Client: The target is the cadherin domain of human cadherin-related family member 2.

Target sequence: AQVNFTGYVDEHASPRIPIDDLTMVVYDPDKGSNGTFLLSLGGPDAEAFSVSPERAVGSASVQVLVRVSALVDYERQTAMAVQVVATDSVSQNFSVAMVTIHLRDINDHRPTF

Starting minibinder: PPLSPEARRLLEELRRLLRENFPNAVITGAGAVFAAPDGTAVLILFSEASATAEQLREAIRRIREIAREARRRAQ

Backbone model:
């Protein structure tokens, strides 16, 4: 079985709000100052989110953040999928984490009569 | 350039450690991803052109610590 990670976010969450319950760390054992790695997002819903930091040396704790609030819409989809990609800037070696982001239905606009 | 013989051996040890302790880990020649006991996603890059034996030993130490915690929680 393949490991898949999960996190949660309220629909329409503001930009830069981090995805809840998602903890990520990257290690790049490299020659000190020569080892920069880059963080990016892939997958079908990547445009709705961003990753922080986008570059680091040696190791980093990684967050996935809301980028486009309007795309985080529970009524359109209850879960969104991204791939967190860490790439060594010298070797181009990479590692990928598959992430499912479950949306919380916060703005339930029930009709009032 | 190729890794030193010591670094190559340590990289093979790191892969073996991950395979033995995290059976759902995705392990390639370029890196790995696995879940720590608390659910943390751990991504490792195998920087084969530039990794030193010292850096690989530190990575192995960290992975052993995570694996030890996983075994403790399973009890």
């Amino acid at each position: 079985a393949q490991v898949n990670f999960t996190g949660y976010v309220d629909e329409h969450a503001s930009p830069r709000i981090p995805i809840d319950d998602l903890t990520m760390v990257v290690y790049d054992p490299d020659k000190g100052s020569n080892g920069t790695f880059l963080l990016s997002l892939g997958g079908p819903d990547a445009e709705a989110f961003s990753v922080s930091p986008e570059r680091a040396v040696g190791s980093a704790s990684v967050q996935v953040l809301v980028r486009v609030s309007a795309l985080v819409d529970y009524e359109r989809q209850t879960a969104m999928a991204v791939q967190v990609v860490a790439t060594d800037s010298v070797s181009q070696n990479f590692s990928v984490a598959m992430v499912t982001i479950h949306l919380r239905d916060i703005n339930d606009h029930r009709p009032t009569f | 350039p190729p890794l030193s013989p010591e670094a190559r051996r340590l990289l093979e040890e790191l892969r073996r450690l991950l395979r033995e302790n995290f059976p759902n880990a995705v392990i390639t020649g370029a890196g790995a991803v696995f879940a720590a006991p608390d659910g943390t996603a751990v991504l490792i890059l195998f920087s084969e052109a530039s990794a030193t034996a010292e850096q690989l030993r530190e990575a192995i130490r960290r992975i052993r610590e995570i694996a030890r915690e996983a075994r403790r929680r399973a009890q």

Consultant: All structures and binding outcomes here are computed estimates, not measurements.

Client: Binder Leu45 pairs its backbone with target Tyr27 and nestles among Asp28, Phe37, Ala86, Asp88, Phe94 and Ser95. Does Leu45 to Ile improve binding?

Consultant: No, it is predicted to be roughly neutral. Ile keeps the pairing and trades target Asp88 and Ser95 for Val26 and Asn93, so the pocket seems to accept either hydrophobic shape. The starting design remains the template, our best so far.

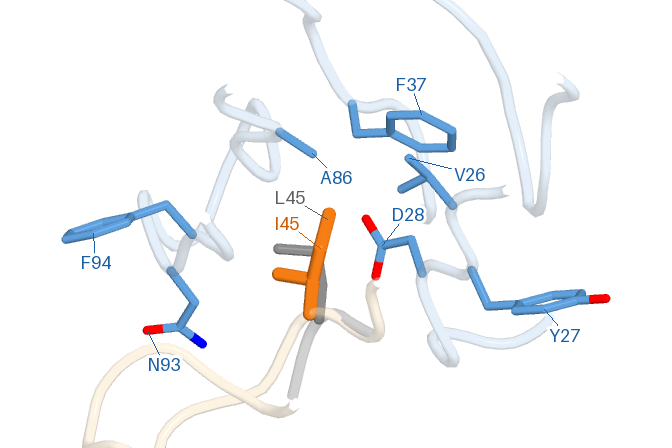
Binder Leu45 to Ile, old side chain gray and new orange, with target residues including Phe37 and Ala86 in blue. Throughout, dashed lines are the polar contacts of just the one model drawn; a bond that most other predictions lack is treated as absent in the text.

Client: Binder Ile44 grazes target Tyr27 and Ser95, and binder Gln55 touches target Asp30. In your view, does a candidate combining Ile44 to Phe, Leu45 to Ile and Gln55 to Glu stick better?

Consultant: Yes, predicted binding improves slightly, making this the template. Phe44 lies against target Tyr27 and hydrogen-bonds through its backbone to Ser95, while Ile45 stays in the pocket. Glu55 bonds to the target's Lys31 backbone but sits near the like-charged Asp30. Aromatic packing may help, though no substitution can take sole credit.

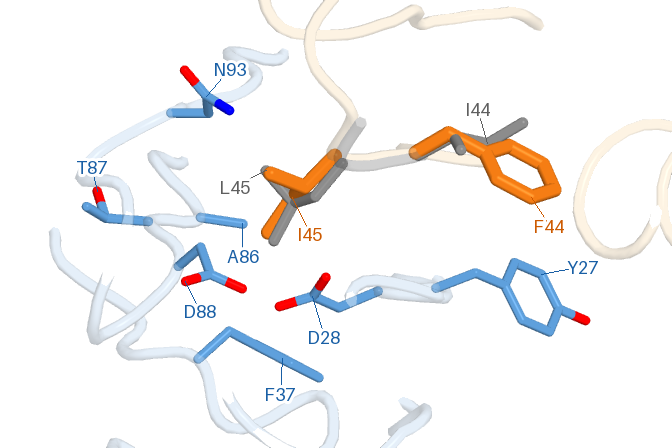
Binder Leu45 to Ile and Ile44 to Phe, with target Tyr27, Phe37 and Ala86.

Client: Binder Gly31 skims target Phe94, and binder Glu55 meets target Asp30 and Lys31. Binder Ala41 touches target Phe5 and Met24, pairing with Thr23 and Val25. Gly31 to Met, Ala41 to Ile and Glu55 to Trp: keep, cut or indifferent?

Consultant: Cut; modelled binding is far worse. Met31 reaches target Ser95 and Val96, Ile41 keeps the same partners, and Trp55 bonds to target Asp30. However, binder Ala32 loses its hydrogen bond to target Ser95. The combined bulk may disturb the fit.

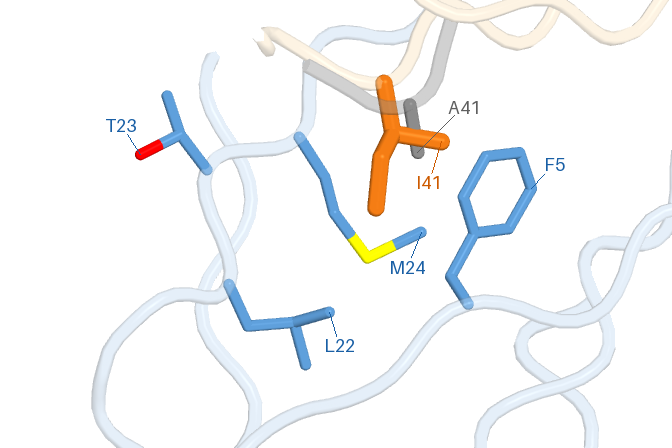
Binder Ala41 to Ile, with target Phe5, Thr23 and Met24.

Client: Binder Asn24 touches target Val3, while binder Phe44 and Glu55 rest on target Tyr27 and Asp30. Is the candidate with Asn24 to Met, Phe44 to Ile and Glu55 to Ser a weaker or stronger partner?

Consultant: Neither, by prediction, so the template stands. Met24 adds backbone pairing with target Val3 and Ser55 bonds to the target's Pro29 backbone, but Ile44 hardly reaches target Tyr27. Gains and losses may cancel.

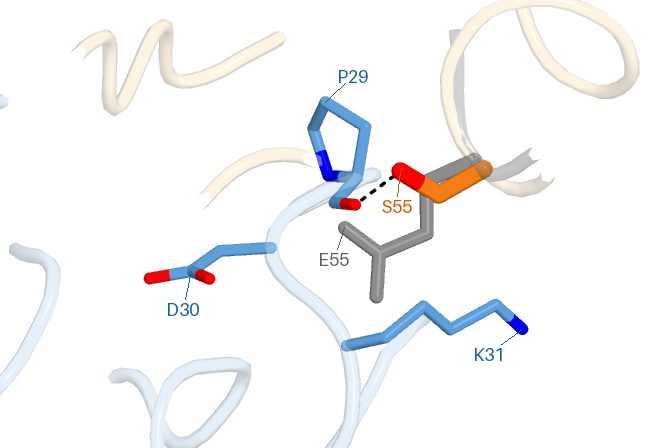
Binder Glu55 to Ser, the old binder overlaid on the new pose, with target Pro29, Asp30 and Lys31.

Client: Binder Val42 lies against target Val25 and Tyr27. Describe the change in predicted affinity from Val42 to His.

Consultant: Predicted affinity rises, and His42 joins the template. It gives up target Val25 but both touches and hydrogen-bonds to Tyr27. A polar ring probably suits that tyrosine, offering a bond that valine's side chain cannot make.

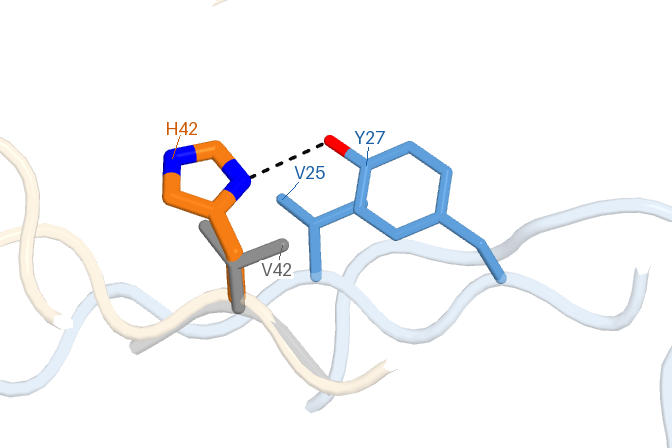
Binder Val42 to His, with target Val25 and Tyr27.

Client: Binder Asn24 and Ala59 only brush target Val3 and Pro29 respectively, and binder Arg62 leans on target Tyr27. What would you expect from Asn24 to Ile, Ala59 to Met and Arg62 to Gln?

Consultant: Probably no change in predicted binding, so the template stays. Ile24 and Met59 settle against target Val3 and Pro29, while Gln62 nearly loses target Tyr27, perhaps offsetting the added hydrophobic contact.

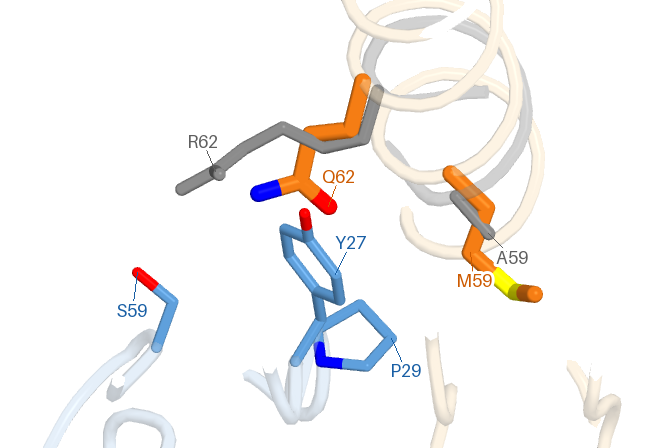
Binder Arg62 to Gln and Ala59 to Met, with target Tyr27, Pro29 and Ser59.

Client: Binder Glu58 contacts target Pro29. Does Glu58 to Ser improve binding?

Consultant: No, it is computed as roughly neutral and is not carried forward. The shorter serine only grazes target Tyr27 and Pro29, suggesting the glutamate's contact is dispensable. Binder His42 also loses its hydrogen bond to target Tyr27, so that bond may not be histidine's whole advantage.

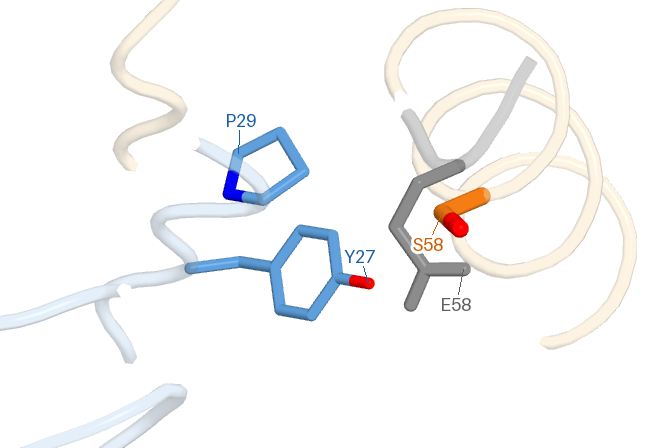
Binder Glu58 to Ser, with target Tyr27 and Pro29.

Client: Binder Ala32 now scarcely meets target Ser95. Would you say Ala32 to Leu makes the binder stick better?

Consultant: Yes, slightly, in the prediction, and it enters the template. The Leu32 backbone bonds to target Ser95, and binder Ala30 pairs with target Val96. Since these are backbone bonds, leucine may help indirectly, perhaps by favoring the strand shape more than alanine does.

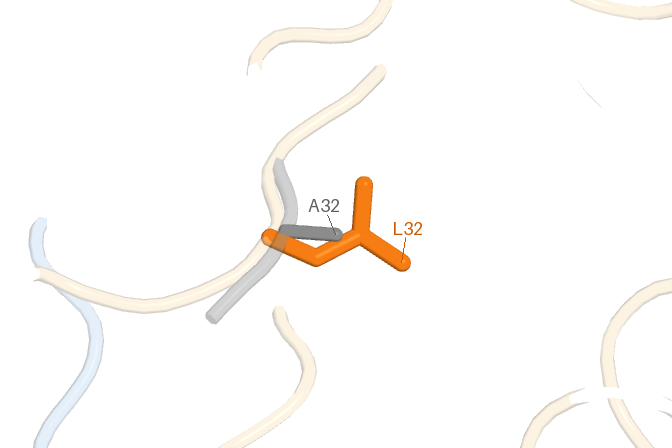
Binder Ala32 to Leu, with no target residue near enough to draw.

Client: Binder Val33 touches target Phe5, and binder Gly39 skims target Phe5 and Thr23. Binder Leu43 sits among target Met24, Val26, Ser95 and Ala97, pairing with Val25 and Tyr27. Your call on Val33 to Ile, Gly39 to Ile and Leu43 to Thr?

Consultant: Cut; predicted binding worsens greatly. This candidate cannot be placed reliably on the target, so contacts offer no explanation. Threonine may remove needed hydrophobic packing, or the isoleucines may crowd the fold, but their effects cannot be separated.

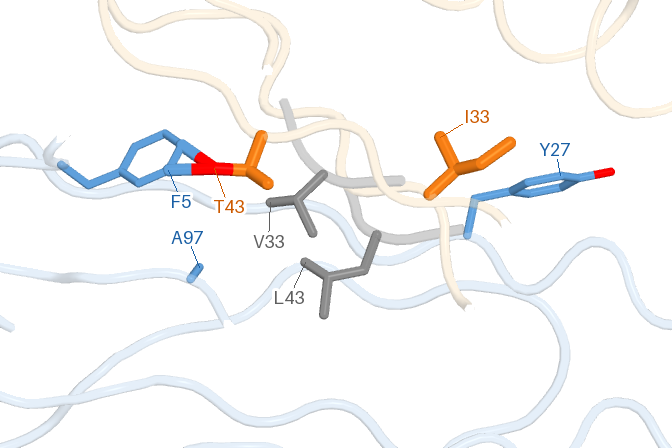
Binder Leu43 to Thr and Val33 to Ile, the old binder overlaid on the new pose, with target Phe5, Tyr27 and Ala97.

Client: Binder Ala41 pairs with target Thr23 and Val25 and touches Phe5 and Met24. Does Ala41 to Pro make a weaker or stronger partner?

Consultant: Weaker, the prediction suggests, so alanine stays. Proline keeps the packing but loses the backbone bond to target Thr23, and binder Thr40 loses contact with that residue too. The likely cause is that proline has no amide hydrogen to donate.

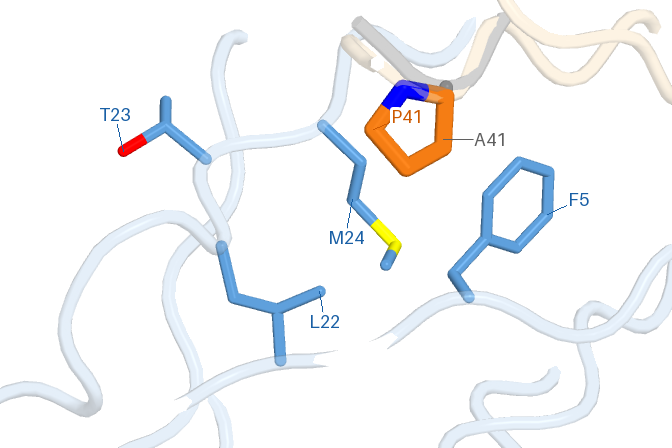
Binder Ala41 to Pro, with target Phe5, Thr23 and Met24.

Client: Binder Ile63, in the second helix, has no consistent target contact. How does predicted affinity change with Ile63 to Val?

Consultant: Predicted affinity rises slightly, and the template takes Val63. Valine has no lasting contact either, and the pairing of binder Ala30 with target Val96 disappears. The contacts do not explain this gain.

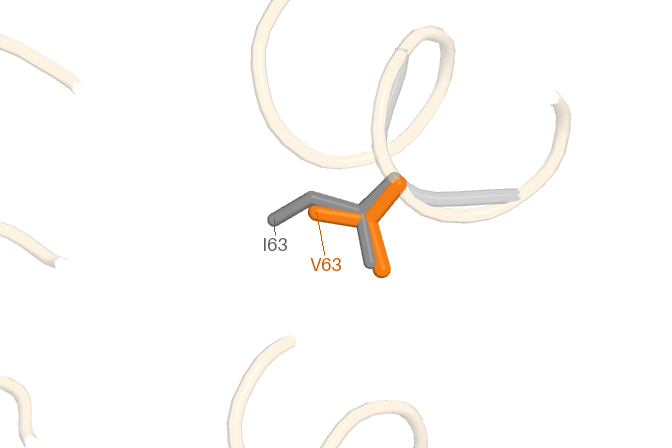
Binder Ile63 to Val, with no target residue within drawing range.

Client: Binder Ala30, in a loop, rests on target Phe94. What, if anything, should Ala30 to Gly do to binding?

Consultant: Probably nothing, as modelled, and the template is unchanged. Glycine makes backbone bonds to target Ser95 and Val96 but leaves Phe94. Lost packing or added flexibility may offset those bonds.

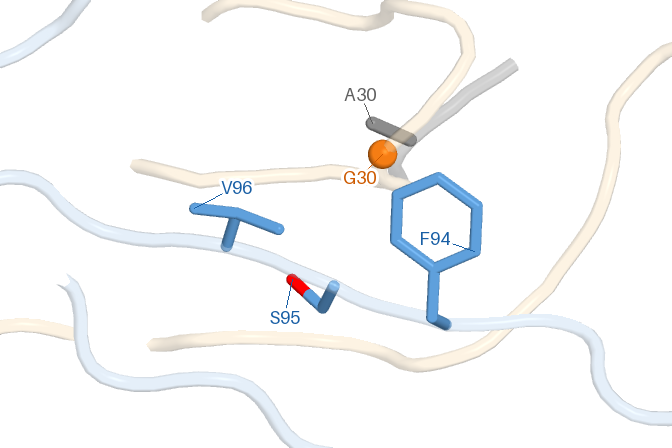
Binder Ala30 to Gly, with target Phe94, Ser95 and Val96.

Client: Binder Ala49, also in a loop, makes no stable target contact. Does Ala49 to Glu improve binding?

Consultant: No, predicted binding is about level, so Ala49 remains. Glu49 also stays off the target, which may be why. A salt bridge appears between binder Glu58 and target Lys31, but binder Arg61 brings a like charge near that lysine.

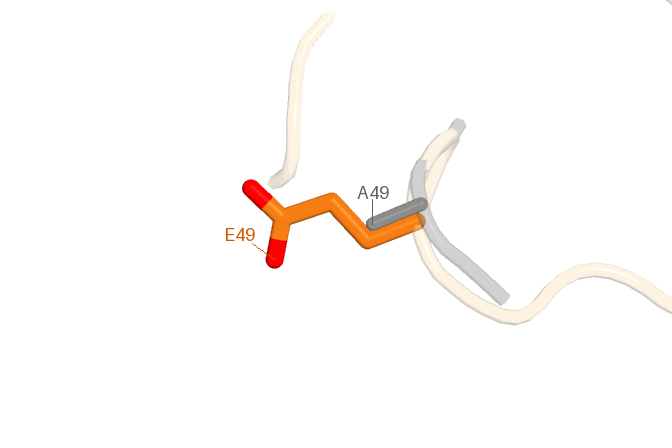
Binder Ala49 to Glu, with no target residue close enough to show.

Client: Binder His42 touches and hydrogen-bonds to target Tyr27. In your view, does His42 to Val make the binder stick better?

Consultant: No, predicted binding worsens, so histidine stays. Valine still touches target Tyr27 but without the hydrogen bond, and binder Ala35 loses target Phe5. This reversal supports a preference for the polar ring here.

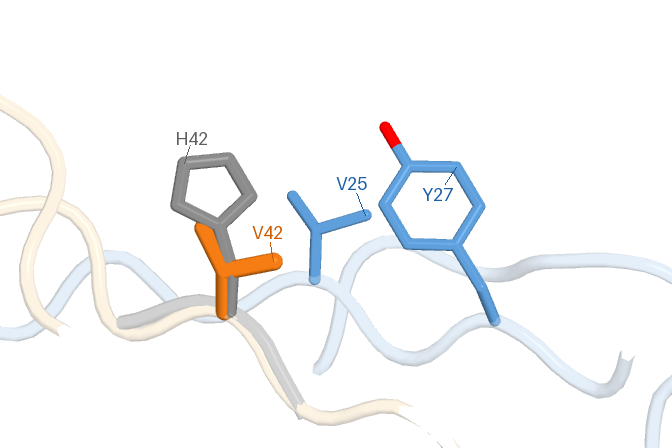
Binder His42 to Val, with target Val25 and Tyr27.

Client: Which design is best overall?

Consultant: The one carrying Ala32 to Leu, Val42 to His, Ile44 to Phe, Leu45 to Ile, Gln55 to Glu and Ile63 to Val. It is predicted to bind far better than the start, with a confidently modelled interface.

Its sequence: PPLSPEARRLLEELRRLLRENFPNAVITGAGLVFAAPDGTAHLFIFSEASATAEELREAIRRVREIAREARRRAQ

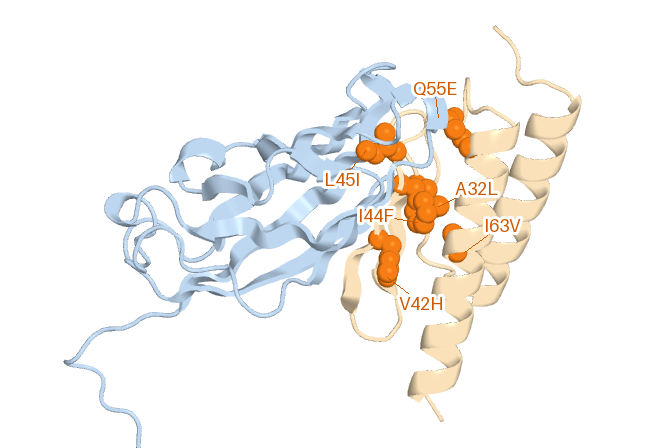
The whole final complex, target pale blue and binder pale orange, with side chains that differ from the start as orange spheres.

Client: What does this target want from a binder?

Consultant: The predictions favor a binder strand whose positions 41, 43 and 45 pair with the backbone of target Thr23, Val25 and Tyr27. On that strand they favor small Ala41, hydrophobic Leu43, and Leu or Ile at 45 for the pocket around target Phe37 and Ala86. Against target Tyr27, binder His42 has the clearest support, while the cases for aromatic Phe44 and for Leu43 rest on grouped substitutions. Binder Leu32 and Val63 add slight, possibly indirect gains.

They disfavor proline at binder position 41, which interrupts the pairing, and valine in place of His42. They also argue against two combinations: added bulk at binder positions 31, 41 and 55, and polar Thr43 with isoleucines at 33 and 39. New contacts alone often leave predicted binding unchanged.